# Shaping a nanobody against phosphoglycerate mutase

The target is phosphoglycerate mutase from Pseudomonas: MPTRLSFISHARTEAQRQGRFALDEPPEPKSLEKAALIASALKKPVRILCAPEARTLQTAHALGGEIEIIPELEDYDAGDWKGHSLADLQQNIPQALAEWINSPDKAPHGGETVNELCVRVGTWLDSFREEGHFAVVTHPFVIRAAILHALQASTASFNLIDIEPLAIVDLRFNERWRLRF

The starting nanobody, numbered sequentially along its chain: EVQLVESGGGLVQPGGSLRLSCAASGFTSDLPAAAWFRQAPGKEREGVSGISLEFGATYYADSVKGRFTISSDNAKNTVYLQMNSLRPEDTAVYYCARLRDYGSAGRKPESWDYWGKGTLVTVSS

In silico complex, binder last:
């Protein structure tokens, strides 16, 4: 039986609403209500793999089922930029922001590079050996990395992928990972 | 103020079982993540298992999956590690830990806020 991972982006946070790099905060209550509706629309999978942050755990809890924490799915480490808006970074440190956007091997914020994130996520995907259908509750940046890995795409495309709260991205394994709409 | 006290370690033969307990005292309502780590002589401390106390979500290292079970009794403020089918490689000092907030509950020891003093588990014939 082939492997199917339904990646689910966590419910909306205040940081996302404000265009800020992620903070350790819970999702908005209205967005968690939408997550519960997604659970009723899912036809069979109740095996949930979840990133360790509160925003993902609360989203996974709203889906229901048994939750397994997968540390490798934790959010991108944005270092000193956590909680700062892109608008503020563009105004105050435009050269550093441009470096980050254009150089996936650089981390001016002191955290992870985009390349490091993509390696971490791709390594996890390639090590995954369980068959069946799993819900994978994680973060927009992690889902971008998963898509790039499945497509064998350049990490330079990282910032061309937008993942909305509660978006579902389906990856299926048959000799290799495939993105499925 | 927050104190974590492990118990239940000891000497056991291969294939045997032990149950570790970690009793917490002090103010712990903002410490929703708990974990067990272990450190064998000459090795780095490594994550064994973790649990979200609020949601019951669990983590197990590959080396212990299927043999160890983490659980909690929130009324007693205690976290347990049931260790079955013990192997000599499981010999280590076992530490419990708690983390403020849900934050990064990763495997890295330096991310954890509070630690017990450890309990020794020896698996030997």
């Amino acid at each position: 039986m082939p492997t199917r991972l339904s990646f689910i982006s966590h419910a909306r946070t205040e940081a996302q609403r404000q265009g800020r790099f992620a903070l350790d905060e819970p999702p908005e209550p209205k967005s968690l209500e939408k997550a519960a509706l997604i659970a009723s629309a899912l036809k069979k999978p109740v095996r949930i793999l979840c990133a360790p942050e509160a925003r993902t755990l609360q989203t996974a809890h709203a889906l229901g089922g048994e939750i397994e924490i997968i540390p490798e799915l934790e959010d991108y480490d944005a270092g000193d930029w956590k909680g700062h808006s892109l608008a503020d970074l563009q105004q105050n440190i435009p050269q550093a922001l441009a470096e980050w956007i254009n150089s996936p091997d650089k981390a001016p914020h002191g955290g992870e590079t985009v390349n490091e994130l993509c390696v971490r996520v791709g390594t996890w995907l390639d090590s995954f050996r369980e068959e069946g259908h799993f819900a994978v509750v994680t973060h927009p940046f992690v889902i971008r990395a998963a898509i790039l890995h499945a497509l064998q795409a350049s990490t330079a495309s990282f910032n061309l992928i937008d993942i909305e709260p509660l978006a579902i991205v389906d990856l299926r394994f048959n000799e290799r990972w495939r993105l499925r709409f | 103020e927050v104190q974590l006290v492990e118990s239940g370690g000891g000497l056991v033969q291969p294939g045997g079982s032990l149950r570790l307990s970690c009793a917490a005292s002090g103010f712990t309502s903002d410490l929703p993540a708990a974990a067990w780590f272990r450190q064998a002589p000459g090795k780095e401390r490594e994550g064994v298992s973790g649990i979200s106390l609020e949601f019951g979500a669990t983590y197990y290292a590959d080396s212990v999956k299927g043999r160890f079970t983490i659980s909690s009794d929130n009324a007693k403020n205690t976290v347990y590690l049931q260790m079955n089918s013990l192997r000599p490689e499981d010999t280590a000092v076992y530490y419990c830990a708690r983390l403020r907030d849900y934050g990064s509950a990763g495997r890295k020891p330096e991310s954890w806020d509070y630690w017990g003093k450890g309990t020794l588990v020896t698996v030997s014939s």

Every structure and every change in binding described here is a computed prediction, not a measurement.

## CDR3 and its neighbours

The first trial is Y102L, in the binder's CDR3 loop, and it is predicted to be neutral. Tyr102 rests against the target's Ala54, while leucine finds no lasting partner, so that contact seems dispensable. The starting design remains the reference, the best design so far, on which each trial is built.

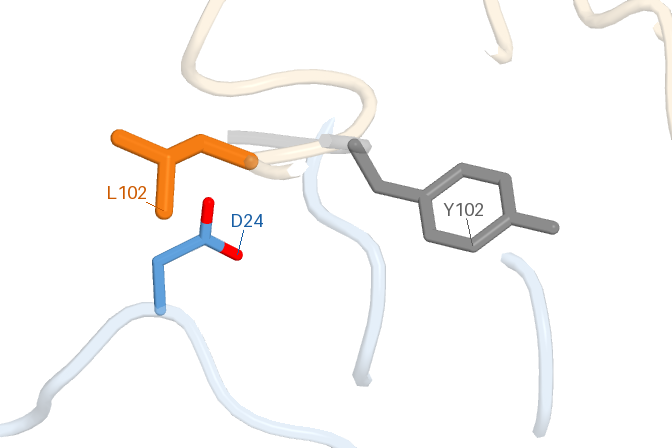
Y102L near target Asp24, with the old binder laid onto the new pose, the old side chain in gray, the new one in orange and the target in blue. In every panel, a dashed line is a polar contact in that particular model; only those that persist from model to model count as bonds in the text.

Combining Y59P, Y102L and R107V underperforms badly in silico. In the reference, binder Tyr59 lies against target Ile69 and Pro71, and binder Arg107 touches Pro71 and forms a salt bridge with target Glu72. The variant cannot be placed reliably on the target. Since Y102L alone is neutral, suspicion falls on the other two mutations.

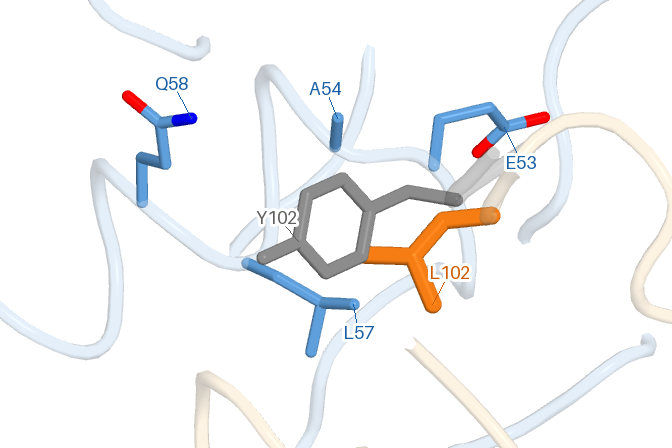
Y102L with target Glu53, Ala54, Leu57 and Gln58, the variant laid onto the earlier design's pose.

G106E is predicted to be strongly deleterious. The binder's Gly106 only grazes target Pro71, and with glutamate there, no convincing complex emerges. There may be little room for a side chain, and the target's nearby Glu74 could also repel an acid.

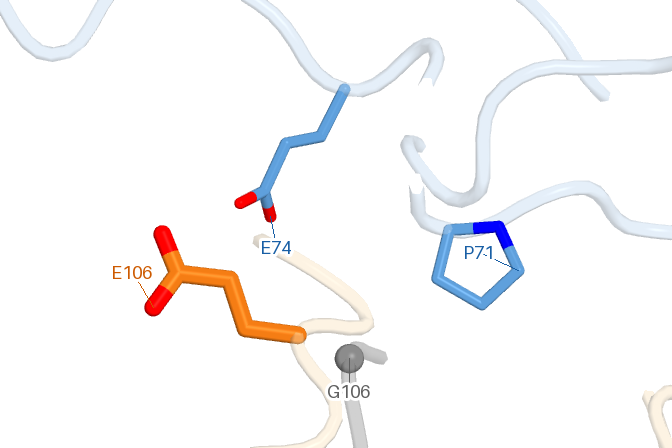
G106E with target Pro71 and Glu74.

The variant carrying R107S, E110S and W112Y outperforms the reference in silico. Ser107 keeps the contact with target Pro71 but gives up the salt bridge to Glu72, while binder positions 110 and 112 have no stable contact before or after. Elsewhere, binder Tyr102 gains target Glu25 and Pro26, binder Ser104 gains Glu53, and binder Thr58 loses a backbone hydrogen bond to Ile67. CDR3 may be settling into a better fit, though no single mutation can take the credit. All three carry forward into the new reference.

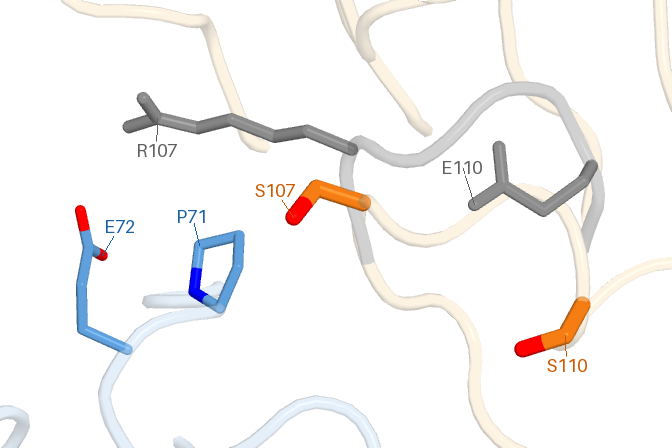
R107S and E110S with target Pro71 and Glu72.

## Around CDR2 and the hydrophobic patch

S52D, in CDR2, is predicted to be deleterious. Ser52 lightly brushes the target's Leu57 and Ile69. Aspartate presses against Leu57, and binder Tyr102 loses its contact with target Glu25. A larger polar group is probably a poor match for these nonpolar neighbours.

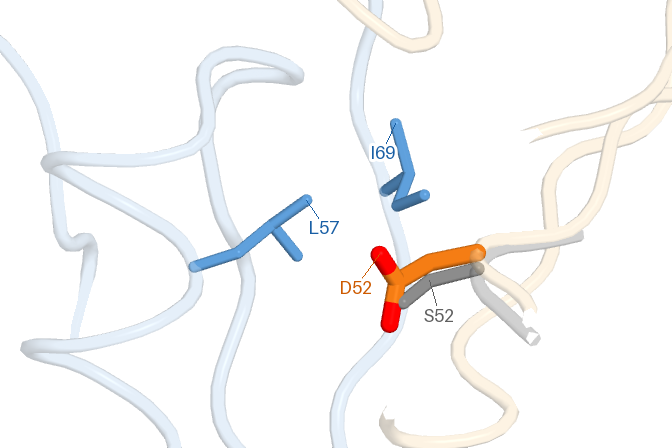
S52D with target Leu57 and Ile69.

With F55H, the binder underperforms in silico. Phe55 lies across Leu57, Gln58 and His61 on a target helix, whereas histidine retains only His61. The smaller, more polar ring appears to cover the helix less well.

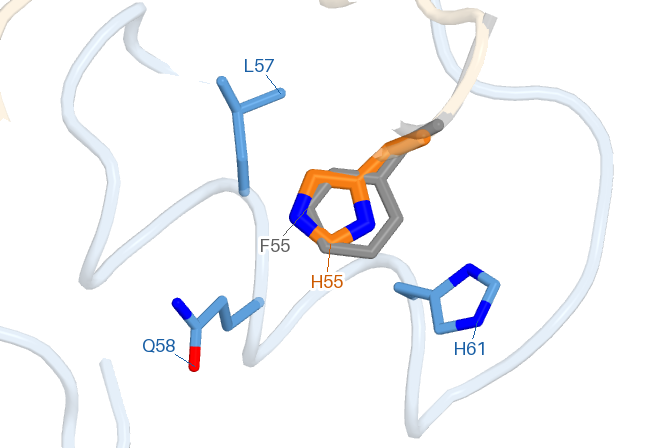
F55H with target Leu57, Gln58 and His61.

Y59Q underperforms by a wide margin in silico. Tyr59 covers target Ile69 and Pro71, and the glutamine variant has no dependable bound arrangement. A flexible amide likely cannot replace the broad face that an aromatic ring offers these hydrophobic residues.

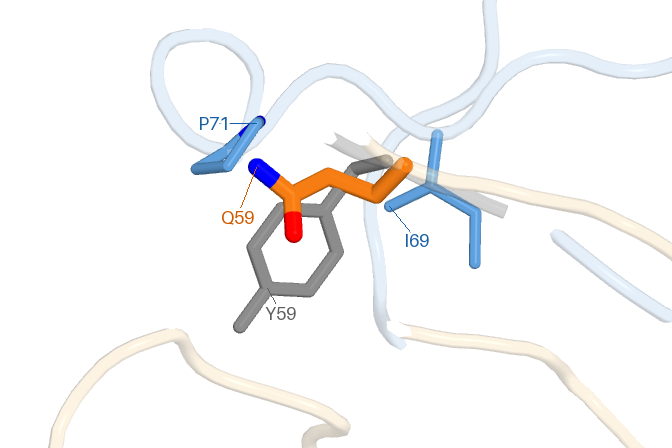
Y59Q with target Ile69 and Pro71.

Together, A33G, S52D and L99A are predicted to be strongly deleterious. Neither Ala33 in CDR1 nor Leu99 in CDR3 steadily touches the target, and the variant's placement is too uncertain to read new contacts from. S52D carries a cost alone, but this trial cannot separate the effects of its companions.

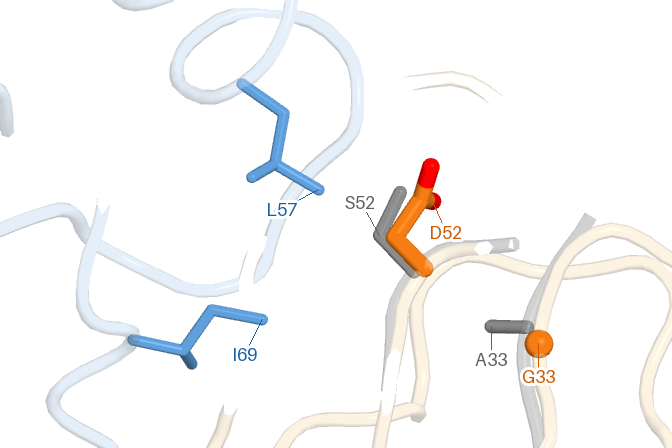
S52D and A33G with target Leu57 and Ile69.

Next is S52N, which underperforms sharply in silico. Like aspartate, asparagine leans on target Leu57 where serine only brushed it. The binder also loses the contacts of Tyr102 with target Glu25 and of Ser104 with target Glu53. Because asparagine is uncharged, extra size is the likelier shared problem, perhaps nudging CDR3 out of position.

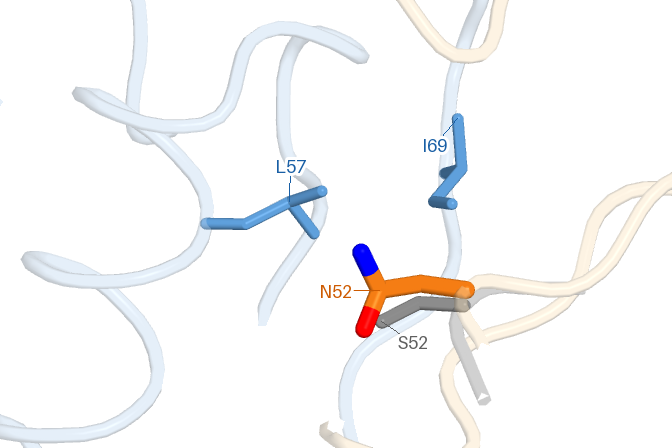
S52N with target Leu57 and Ile69.

## The base of CDR3

On its own, L99A is predicted to be strongly beneficial. Neither leucine nor alanine makes a lasting contact with the target, so the contacts do not explain the gain. One possibility is that a smaller residue changes how the loop sits. L99A joins the reference, and its earlier showing with A33G and S52D illustrates how a combination can hide a useful mutation.

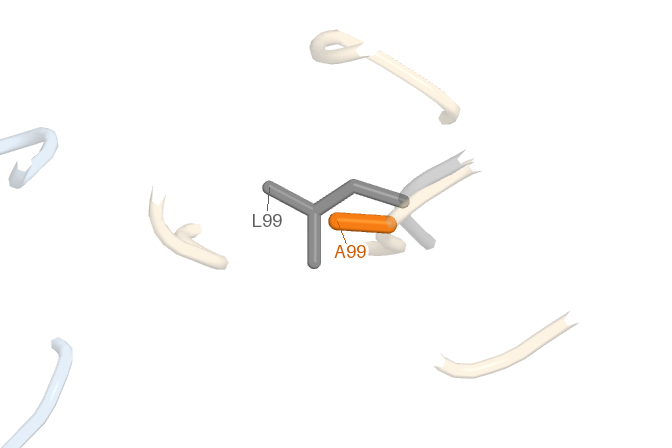
L99A, with no target residue close enough to be drawn.

## The loops around the target's Ile69

A trial of S52Y, A57D and Y59I greatly underperforms the new reference in silico. All three original residues touch target Ile69, with Ser52 doing so only lightly and Ala57 also meeting Ile67. The variant yields no trustworthy complex. Crowding at 52, a charge against hydrophobic residues at 57 and the missing ring at 59 could each contribute.

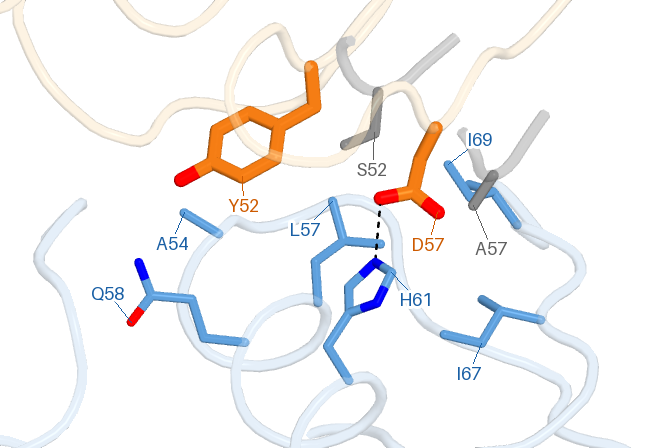
A57D and S52Y with target Ala54, Leu57, Gln58, His61, Ile67 and Ile69.

The set T58L, A105L and G106H is predicted to be highly deleterious. The backbone hydrogen bonds from binder positions 58 and 105 to target Ile69 and Pro52, respectively, survive. Leu105 adds a contact with Ile69, and His106 reaches target Glu53. However, binder Tyr102, Ser107 and Lys108 lose their packing against Ala54, Pro71 and Glu74.

Although binder Ser104 gains a hydrogen bond to target Asp24, the binder's Asp101 and Asp62 move close to the similarly charged Asp24 and Glu72. The added bulk seems to shift the interface, with no one mutation identifiable as the cause.

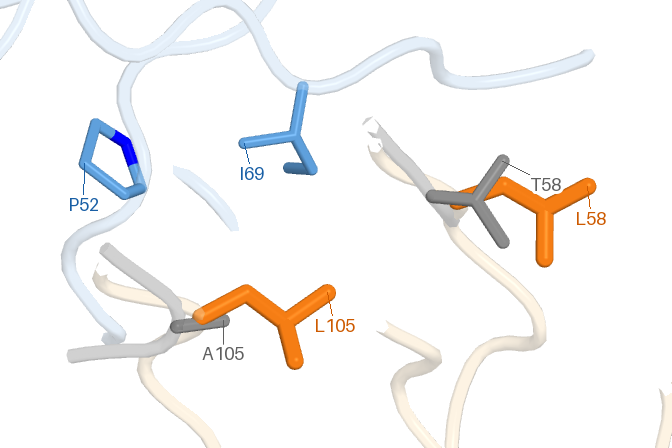
T58L and A105L with target Pro52 and Ile69.

G106Y alone underperforms heavily in silico. Glycine skims target Pro52 in this reference, whereas tyrosine lies against Ile69. Binder Thr58 regains its hydrogen bond to target Ile67, but binder Tyr102 trades Glu25 and Pro26 for Leu57, and binder Ser104 leaves Glu53. Alongside the glutamate and histidine variants, this suggests that the loop depends on glycine's small size or backbone freedom.

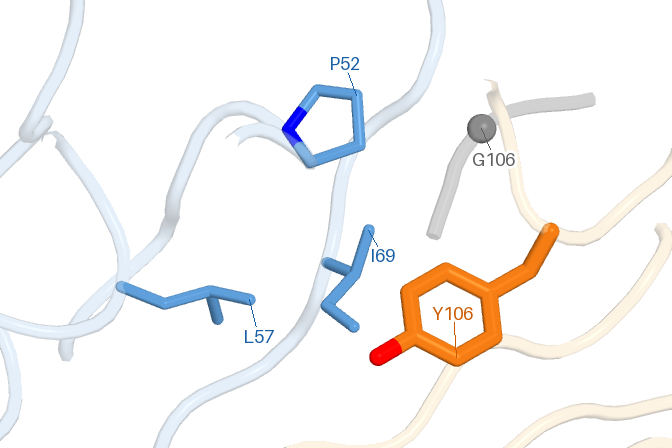
G106Y with target Pro52, Leu57 and Ile69.

## CDR3 and the target's acidic loop

For G103F, the prediction is strongly deleterious. The binder's Gly103 makes only glancing contact with target Asp24, and the variant finds no well-defined position on the target. Here too, a large ring may prevent a loop shape that glycine allows.

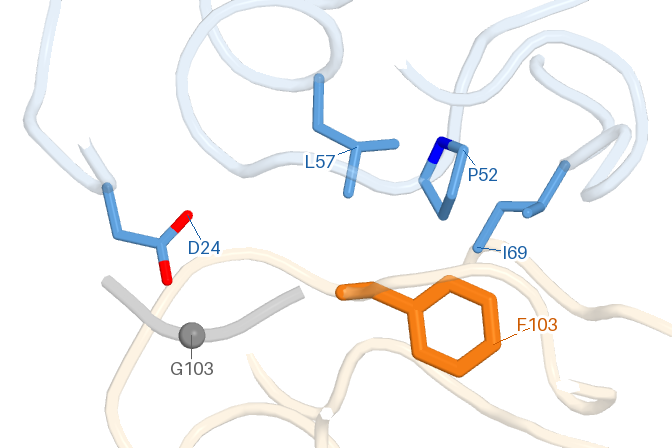
G103F with target Asp24, Pro52, Leu57 and Ile69, the variant laid onto the earlier design's pose.

Y102G is predicted to be neutral, leaving the reference unchanged. Tyrosine's packing against target Glu25, Pro26 and Ala54 gives way to faint contact with Asp24 and Ala54, while binder Ser104 gains packing against Pro52. As with Y102L, the ring appears to contribute less than its contacts suggest.

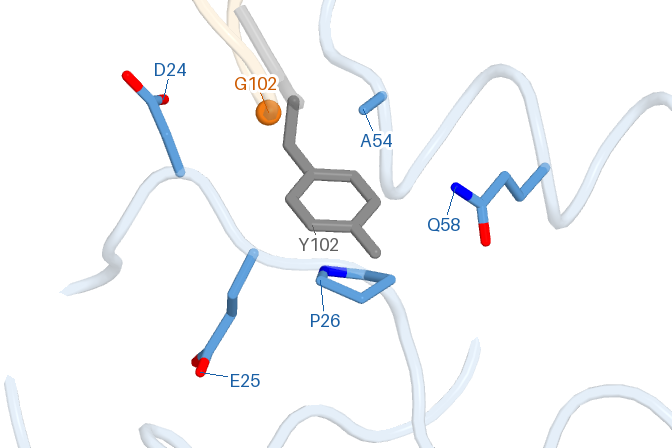
Y102G with target Asp24, Glu25, Pro26, Ala54 and Gln58.

At the same position, Y102K underperforms severely in silico. Lysine exchanges tyrosine's partners for target Asp24, without forming a salt bridge. Losing the ring cannot be the whole explanation, since glycine and leucine are tolerated. Lysine may pay for partly burying its charge, but the contacts leave the cause unclear.

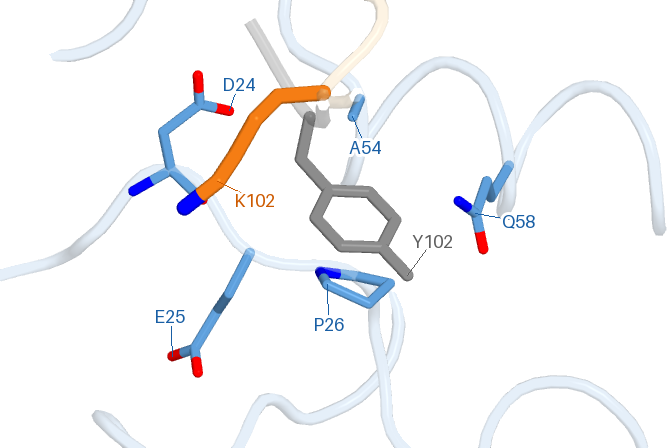
Y102K with target Asp24, Glu25, Pro26, Ala54 and Gln58.

## The whole interface

The best design carries L99A, R107S, E110S and W112Y. It far outperforms the starting nanobody in silico, and its interface is modelled with confidence.

Its sequence is: EVQLVESGGGLVQPGGSLRLSCAASGFTSDLPAAAWFRQAPGKEREGVSGISLEFGATYYADSVKGRFTISSDNAKNTVYLQMNSLRPEDTAVYYCARARDYGSAGSKPSSYDYWGKGTLVTVSS

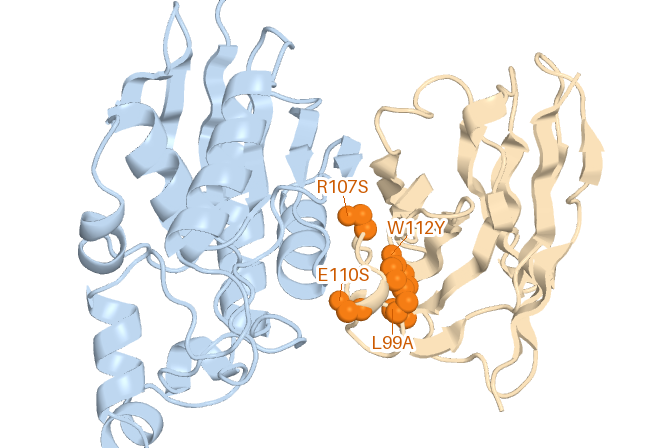
The final complex, with the target in pale blue, the binder in pale orange and the side chains that differ from the start as orange spheres.

The predictions favor a CDR2 that covers the target's hydrophobic patch, with aromatic Phe55 on the helix at Leu57, Gln58 and His61, and aromatic Tyr59 on Ile69 and Pro71. Between them, the binder's small Ala57 fits against Ile67 and Ile69, and its Thr58 backbone bonds to Ile69. Binder Lys65 and Lys108 form salt bridges with target Glu68 and Glu74, though no trial tests either lysine.

In CDR3, the predictions favor small residues: Ser104 and Ala105 hydrogen-bonding to the backbone of target Pro52, Ser107 against Pro71, and Ala99 away from the target. Position 102 can do without its ring, but fares poorly as lysine despite the acidic residues nearby. The other changes to avoid are enlarging Ser52, replacing the rings of Phe55 or Tyr59, and putting bulky side chains in place of Gly103 or Gly106.